# Side-chain changes in a nanobody against a DUF6036 protein

The target was a DUF6036 domain-containing protein from Sporomusaceae.

Target sequence: MDSRAKIVLAAQIEDPLKRQMRVAAIIATELEQKGTQAVLVGGSAVEFYTVANYLTRDIDFVVTKPDHIGEVMTGLGFKNDSGTWYLPEYQQVVVEFPKGPLDGSWERVQKVIGPDGTSVNIISVEDILIDRASGIRFWNDPDEWVKYIMVGNYDRIDWEYLEQRARDLQCDAVIQTSKEWAKEKREIFRQDSGDLQAEAEKKS

Starting nanobody, numbered sequentially along the chain: EVQLVESGGGLVQPGRSLTLSCAASGFNFGITVMGWYRQAPGKQRELVAAILRKVEIYADSVKGRFTISRDNAKNSIYLQMNSLRPEDTALYYCAALDPGSRHAYWGQGTQVTVSS

Folding the sequences together gives this model.
Amino acid sequence: MDSRAKIVLAAQIEDPLKRQMRVAAIIATELEQKGTQAVLVGGSAVEFYTVANYLTRDIDFVVTKPDHIGEVMTGLGFKNDSGTWYLPEYQQVVVEFPKGPLDGSWERVQKVIGPDGTSVNIISVEDILIDRASGIRFWNDPDEWVKYIMVGNYDRIDWEYLEQRARDLQCDAVIQTSKEWAKEKREIFRQDSGDLQAEAEKKS
Amino acid sequence: EVQLVESGGGLVQPGRSLTLSCAASGFNFGITVMGWYRQAPGKQRELVAAILRKVEIYADSVKGRFTISRDNAKNSIYLQMNSLRPEDTALYYCAALDPGSRHAYWGQGTQVTVSS
């Protein structure tokens, strides 16, 4: 079955987690065949680390070689509107490629395994936390996502790396305030989110 | 299309209570971070309360007096506001936080006025 046919079948999946993960995995595989690595970032990463149910409409990838994006996405049947890739018949599938390079450590990139065994690479929890904390510090973004990411991943976060990076980028006050809140709330969140967090917390 | 419709605002005396409601549509309500923000004249919009599942966030100024809750069957959130003070006077907005955006989706707002 060719990759375009695989995308059409994936887009028809009703379960949003299965759908988005399979679409992302097919795209990442096609990019890899062109020598390009793809990593989930942005809202996709935030949703993975908080709700583990991938209901953002957008799949956000940073890639190592952006000049292959057009060829791959067009070959899979996507159309482009001002940098946003979409399937006209399946409006729930939208893909974006934020400008690289990865704002974070490639050595910390994690492999995510979806409910049907598909896999895709994702930015580390520490680096997505820095992305969101910078937004709070410098753009007055809402702080709820940093808090919800931390509470769901408190015991797996490399705090030394995160805190040092936050100091280097002048968002350490946001990180410390949110850390104290998350420490207090993490047991409540873990109990409530058990099944939904299993995939996020199984990173090796 | 995201739609958020607030209701329940009004004029109340200090020390009284008021319940705000927000009906939501156009997104998967049960897994979305929902919240209440407020904006007083001449001030910036500020967080009042947010909720993801059972985990609640409150501004320090409202802790112990306000309670956020959600009803997934009605796709609605509520804000129970007890012991209201004149300082709580503001336009109250229902918000849905999109993890892919640094901006919330906003309702039109409902006015709460606490005055003698």

All structures and outcomes here came from computation, and none was measured in the lab.

## Round 1: Asn28Tyr, Leu52Ile and Lys54Trp

Asn28Tyr in CDR1, with Leu52Ile and Lys54Trp in CDR2, left the nanobody a far weaker predicted binder than the start, which remained the incumbent. Binder Asn28 had rested against target Leu55, Leu52 against target Val51 and Tyr148, and Lys54 against target Asp192. The variant could not be placed reliably, and no single change could be blamed.

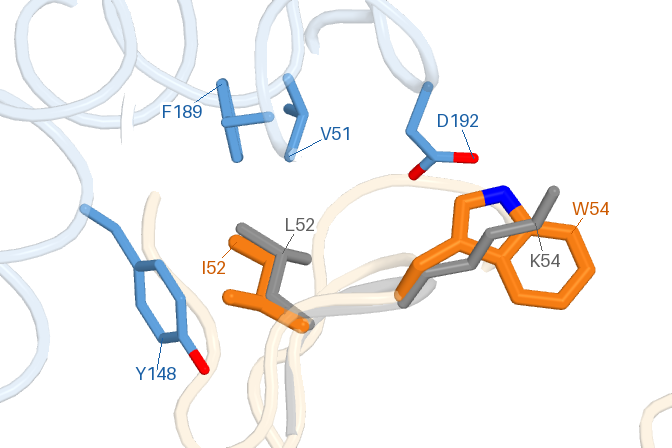
Lys54Trp and Leu52Ile are overlaid on the earlier pose, with old side chains gray, new ones orange, and target Val51, Tyr148, Phe189 and Asp192 blue. Only one of the repeated predictions is pictured each time, with dashes for its possible hydrogen bonds; some don't hold up in repeat predictions, and the text doesn't count them.

## Round 2: Leu97Asn

Predicted binding by the Leu97Asn variant trailed that of the incumbent. This CDR3 leucine had lain against Glu144 and Trp145 on a target helix. The variant's pose was uncertain, but a polar amide probably covered the tryptophan ring less well than leucine had.

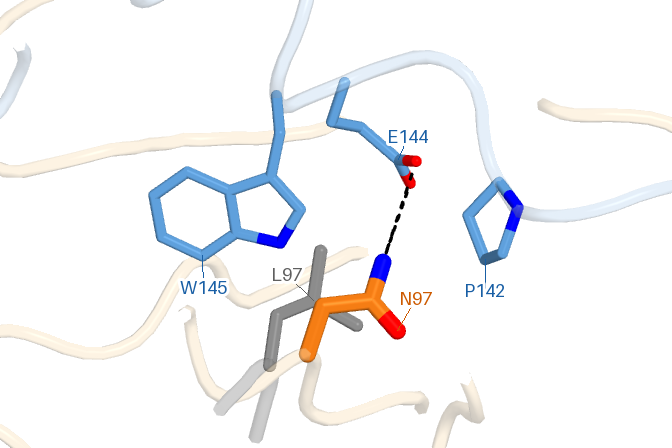
Leu97Asn is shown with target Pro142, Glu144 and Trp145.

## Round 3: Val33Arg

Swapped into the incumbent, the Val33Arg change impaired modelled binding. Binder Val33, in CDR1, had nestled against target Trp145 and Tyr148. No dependable pose emerged for arginine, which was probably too long and too polar for that aromatic patch.

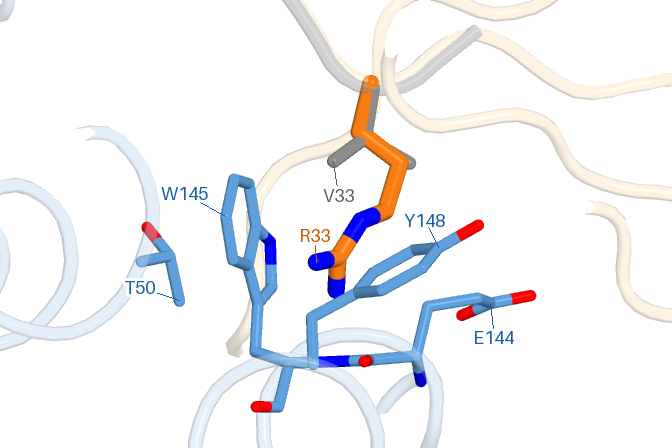
Val33Arg is overlaid on the earlier pose near target Thr50, Glu144, Trp145 and Tyr148.

## Round 4: Ala50Tyr

Carrying Ala50Tyr, the nanobody was predicted to bind worse than the incumbent. The CDR2 alanine had only grazed target Glu144 and Tyr148, and the tyrosine variant had no well-defined placement. Light contact apparently did not mean there was room for a ring.

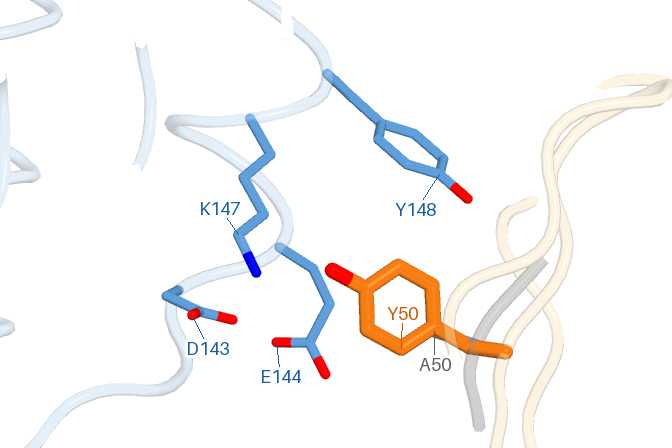
Ala50Tyr is shown with target Asp143, Glu144, Lys147 and Tyr148.

## Round 5: Arg53Gln, Pro99Leu and Arg102Lys

Together, Arg53Gln, Pro99Leu and Arg102Lys made for a much weaker predicted binder. In CDR2, Arg53 had touched target Asp192 and Leu196 and hydrogen-bonded to Ser193. In CDR3, Pro99 had sat against target Val46, Glu47 and Trp145, while Arg102 had formed salt bridges with target Asp131 and Asp141. Separate patches were thus altered at once, and without a trustworthy pose the damage could not be traced.

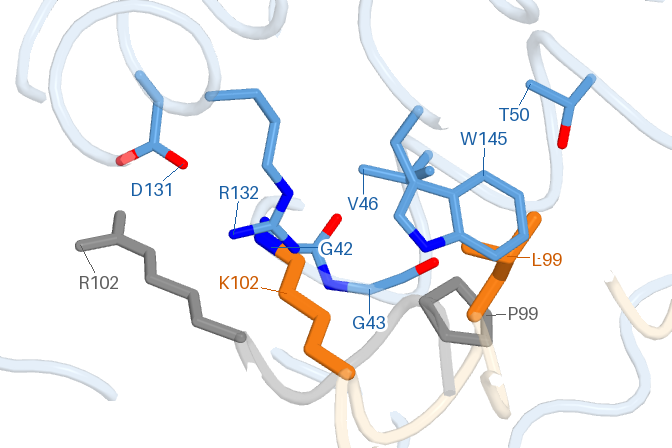
Pro99Leu and Arg102Lys are overlaid on the earlier pose near target Val46, Asp131, Arg132 and Trp145.

## Round 6: Glu56Thr

Computed binding by the Glu56Thr variant surpassed that of the incumbent, and the change was kept. The CDR2 glutamate had only brushed target Trp181, and threonine made similarly faint contact with target Tyr148, Trp181 and Lys185. Elsewhere, binder Asp98 gained a salt bridge to target Arg57, and binder Ile31 left target Asn53. The local contacts explained little, though a small neutral residue may have been easier to accommodate than an acid.

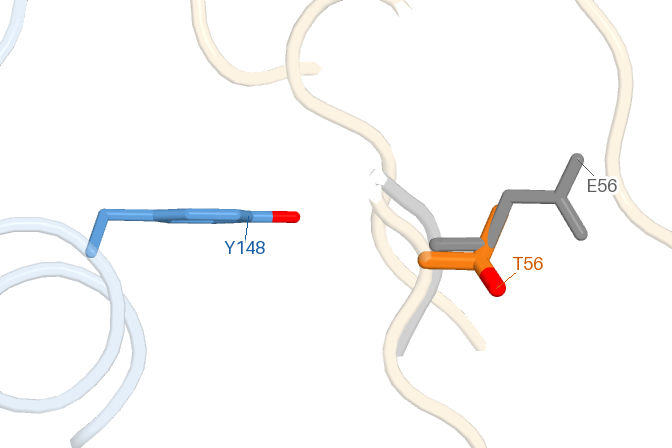
Glu56Thr is shown with target Tyr148.

## Round 7: Leu52Phe, Asp98Pro and Pro99Asp

Introduced together, Leu52Phe, Asp98Pro and Pro99Asp boosted predicted binding, giving a new incumbent. Binder Phe52 retained leucine's packing and backbone hydrogen bond with target Tyr148, and its larger ring also reached target Thr50, Val51, Trp145 and Phe189.

In CDR3, Pro98 traded the salt bridge with target Arg57 for a backbone hydrogen bond to target Trp145. Binder Asp99 bonded to that arginine through the backbone, though its charge sat close to target Glu47. The backbone bond to target Arg132 passed from binder position 99 to Gly100. Either fuller aromatic packing or the rearranged loop could have accounted for the gain.

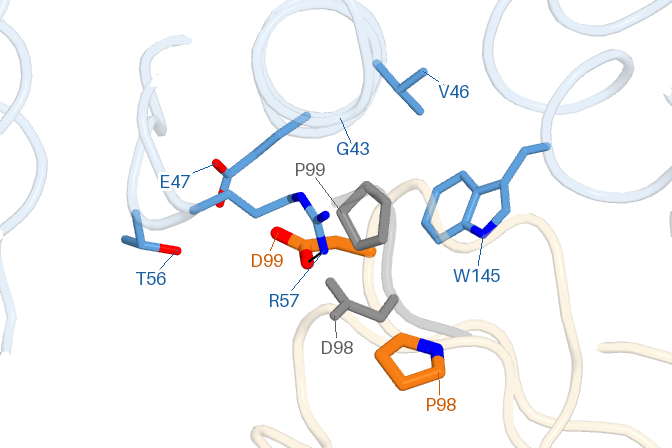
Pro99Asp and Asp98Pro are shown with target Val46, Glu47, Arg57 and Trp145.

## Round 8: Gly100Glu

With Gly100Glu, the nanobody was expected to bind far worse than the incumbent. This CDR3 glycine had supplied the backbone hydrogen bond to target Arg132, and the variant found no convincing pose. The loop may have needed glycine's flexibility, or simply lacked space for a side chain.

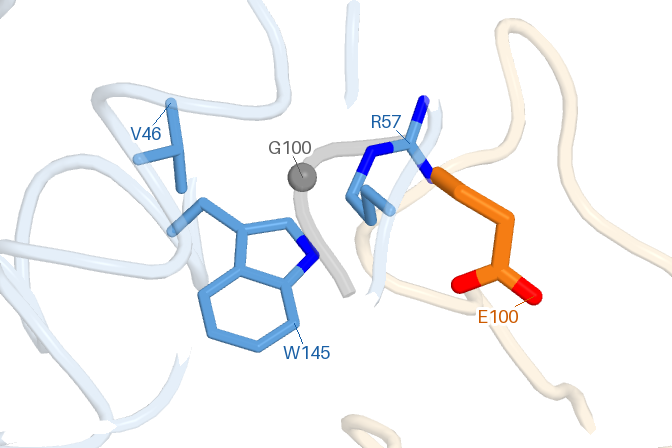
Gly100Glu is overlaid on the earlier pose near target Val46, Arg57 and Trp145.

## Round 9: Arg53Thr

Arg53Thr left the nanobody a far weaker binder in the prediction. The arginine had formed a salt bridge with target Asp192, leaned on target Leu196, and hydrogen-bonded to target Ser193 and the backbone of target Thr50. Threonine's contacts could not be assigned, but it presumably lacked the reach and charge to do that job.

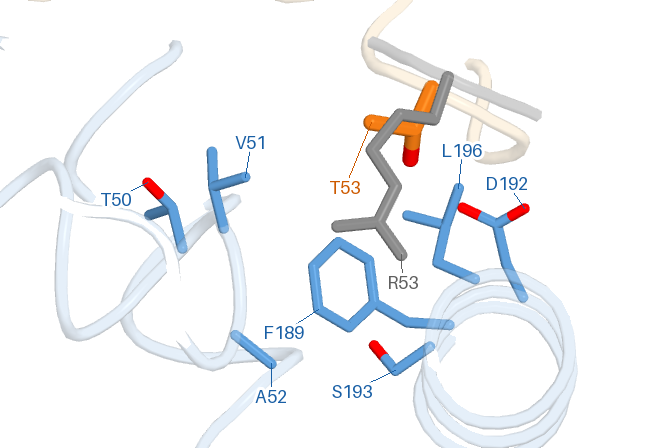
Arg53Thr is overlaid on the earlier pose near target Thr50, Asp192, Ser193 and Leu196.

## Round 10: Asp99Ile and Ala104Asn

Modelled binding with Asp99Ile and Ala104Asn exceeded that of the incumbent, so both CDR3 changes were carried forward. Binder Ile99 still touched target Glu47 and Trp145 and added Val51, although the backbone bond to target Arg57 was absent in this model. Binder Asn104 just reached target Pro142, whereas alanine had lacked a steady contact, and binder Phe52 lost target Phe189. Replacing a repelled charge with a nonpolar surface seemed the likelier benefit, but neither change was tested alone.

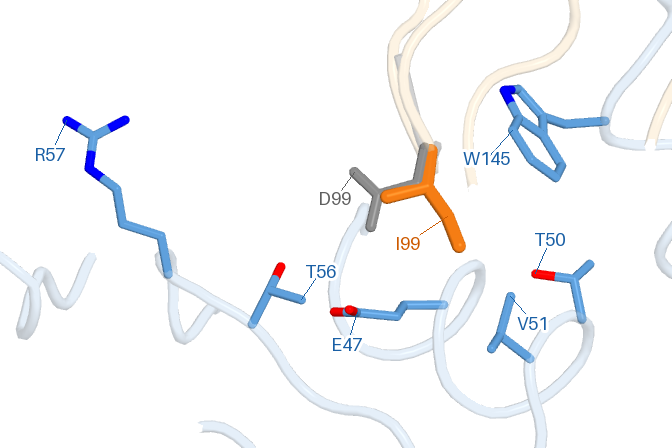
Asp99Ile is shown with target Glu47, Val51, Arg57 and Trp145.

## Round 11: Val55Ile and Gly100Ser

Placed in the incumbent, Val55Ile and Gly100Ser severely impaired computed binding. In CDR2, Ile55 kept valine's contacts with target Tyr148, Trp181 and Phe189 but lost Lys185. Binder Ser100 gave up the bond to target Arg132 and merely skimmed target Gly43. Binder Arg53 also lost its packing against target Asp192, and binder Thr56 its backbone bond to target Trp181. The result fitted the need for glycine suggested by round 8, though extra bulk at position 55 may have contributed.

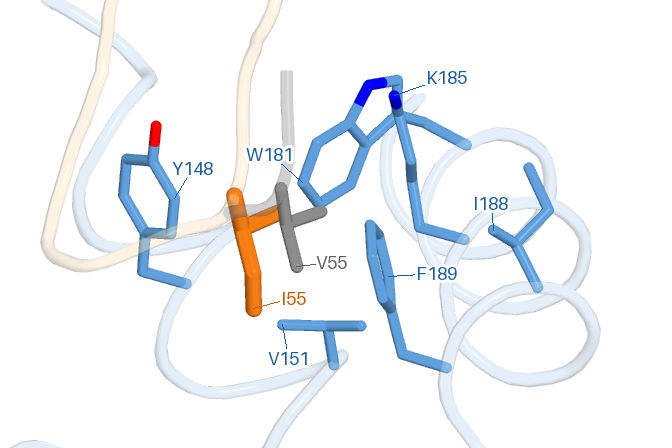
Val55Ile is shown with target Tyr148, Trp181, Lys185 and Phe189.

## Round 12: Thr56Asp

Carrying Thr56Asp, the nanobody bound far worse than the incumbent in the model. Threonine's backbone hydrogen bond to target Trp181 gave way to a backbone bond and a salt bridge with target Lys185. Meanwhile, binder Ile57 came off target Glu144, and binder Leu97 lost its backbone bond to target Trp145. The new ion pair apparently did not repay those losses. Both acids tried here had now fared worse than threonine.

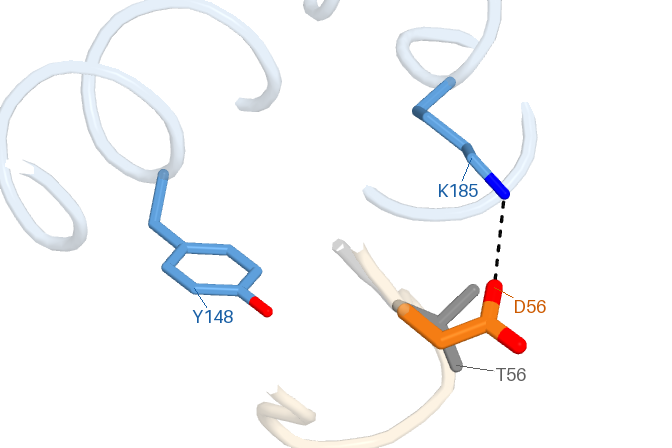
Thr56Asp is shown with target Tyr148 and Lys185.

## Round 13: Ala50Phe

Ala50Phe produced a much weaker predicted binder. The ring pressed against target Glu144, which alanine had hardly reached. Binder Asn28 gained a hydrogen bond to target Tyr54, and binder Phe52 regained target Phe189. However, binder Thr56, Ile57 and Leu97 lost the same contacts as in round 12. Taken with the tyrosine result, this suggested that bulk at position 50 pushed other residues out of place.

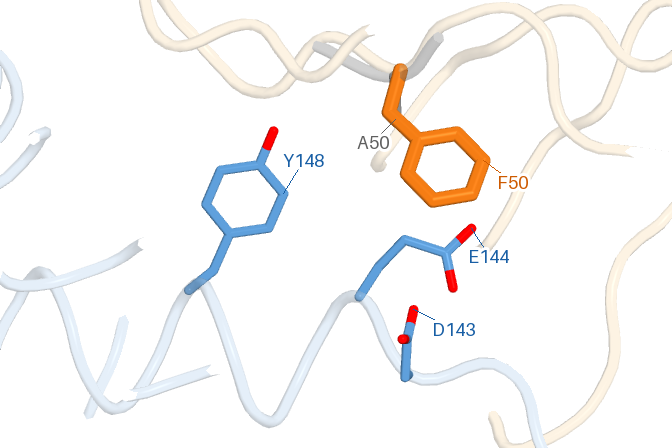
Ala50Phe is shown with target Asp143, Glu144 and Tyr148.

## Round 14: Tyr58Asp

Predicted binding by the Tyr58Asp variant surpassed that of the incumbent, which it replaced. The CDR2 tyrosine had made no lasting contact, and aspartate only grazed target Lys185. Nearby, however, binder Thr56 gained backbone and side-chain hydrogen bonds to that lysine. The acid may have helped position the lysine while leaving the threonine available to bond with it.

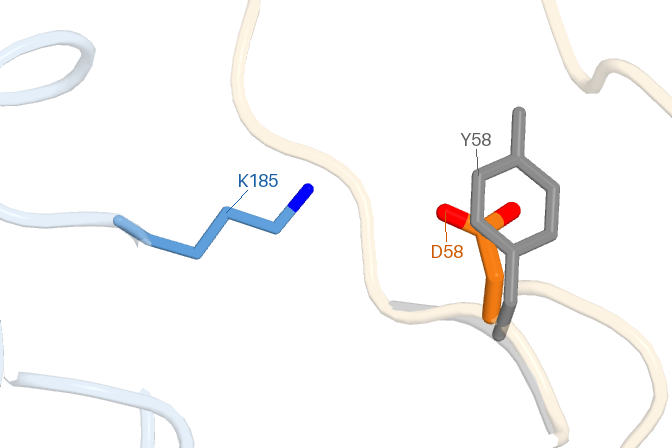
Tyr58Asp is shown with target Lys185.

## Round 15: Ile57Phe

Swapped into the incumbent, Ile57Phe sharply reduced modelled binding. The CDR2 isoleucine had fitted among target Glu144, Lys147, Tyr148 and Trp181, and phenylalanine kept only Trp181. Binder Thr56 lost part of its hydrogen bonding, and binder Arg53 slipped off target Phe189. A flat ring was probably the wrong shape for this site, despite being hydrophobic.

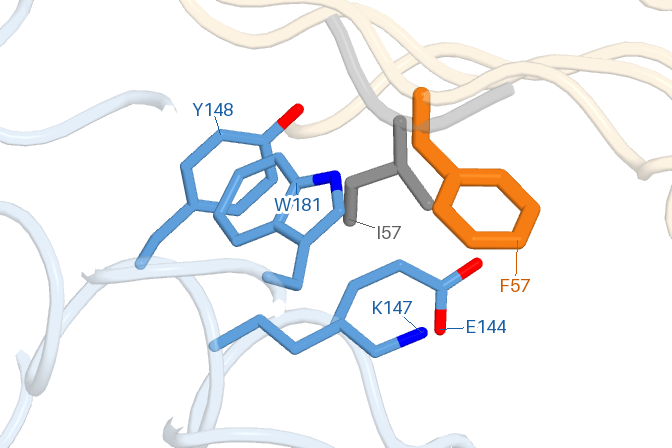
Ile57Phe is shown with target Glu144, Lys147, Tyr148 and Trp181.

## Round 16: Thr56Ile and Ile57Ser

Bearing Thr56Ile and Ile57Ser, the nanobody was predicted to bind far worse than the incumbent. Binder Ile56, lacking a hydroxyl, kept only the backbone bond to target Lys185, and Ser57 touched only target Trp181. Binder Tyr37 lost its hydrogen bond to target Glu144, and binder Arg53 lost target Phe189 and Ser193. Serine probably underfilled the site, though the two changes were not separated.

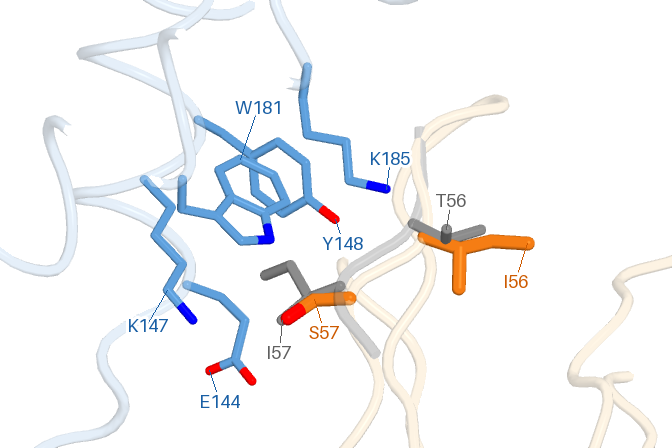
Ile57Ser and Thr56Ile are shown with target Glu144, Lys147, Tyr148, Trp181 and Lys185.

## The final design and what the target wanted

The best design came from round 14 and was predicted to bind far better than the start, with a confidently modelled interface. Relative to the start, it carried Leu52Phe, Glu56Thr, Tyr58Asp, Asp98Pro, Pro99Ile and Ala104Asn.

Final sequence: EVQLVESGGGLVQPGRSLTLSCAASGFNFGITVMGWYRQAPGKQRELVAAIFRKVTIDADSVKGRFTISRDNAKNSIYLQMNSLRPEDTALYYCAALPIGSRHNYWGQGTQVTVSS

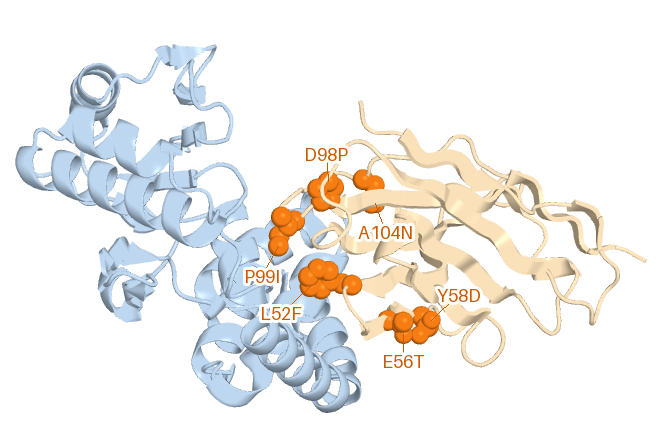
The final complex is shown with the target pale blue, the binder pale orange, and side chains that differ from the start as orange spheres.

The predictions favored well-fitted nonpolar side chains over target Trp145, Tyr148 and Trp181, supplied by binder Val33, Phe52, Val55, Ile57 and Leu97. In CDR3 they favored Pro98, Ile99 and Gly100, which in the final model made backbone bonds to target Trp145, Arg57 and Arg132, respectively. Support for binder Phe52, Val55, Pro98 and Ile99 came only from combined changes.

Around that core, the favored design paired binder Arg53 with target Asp192, binder Arg102 with target Asp131 and Asp141, and framework Tyr37 with target Glu144. Near target Lys185, the predictions preferred neutral threonine at binder position 56 and an acid at 58.

On the binder, they disfavored rings at 50 and 57, arginine at 33, asparagine at 97, acids at 56, shortening Arg53 and replacing Gly100. A new salt bridge or packing contact was no guarantee of a predicted gain when established contacts were lost along with it.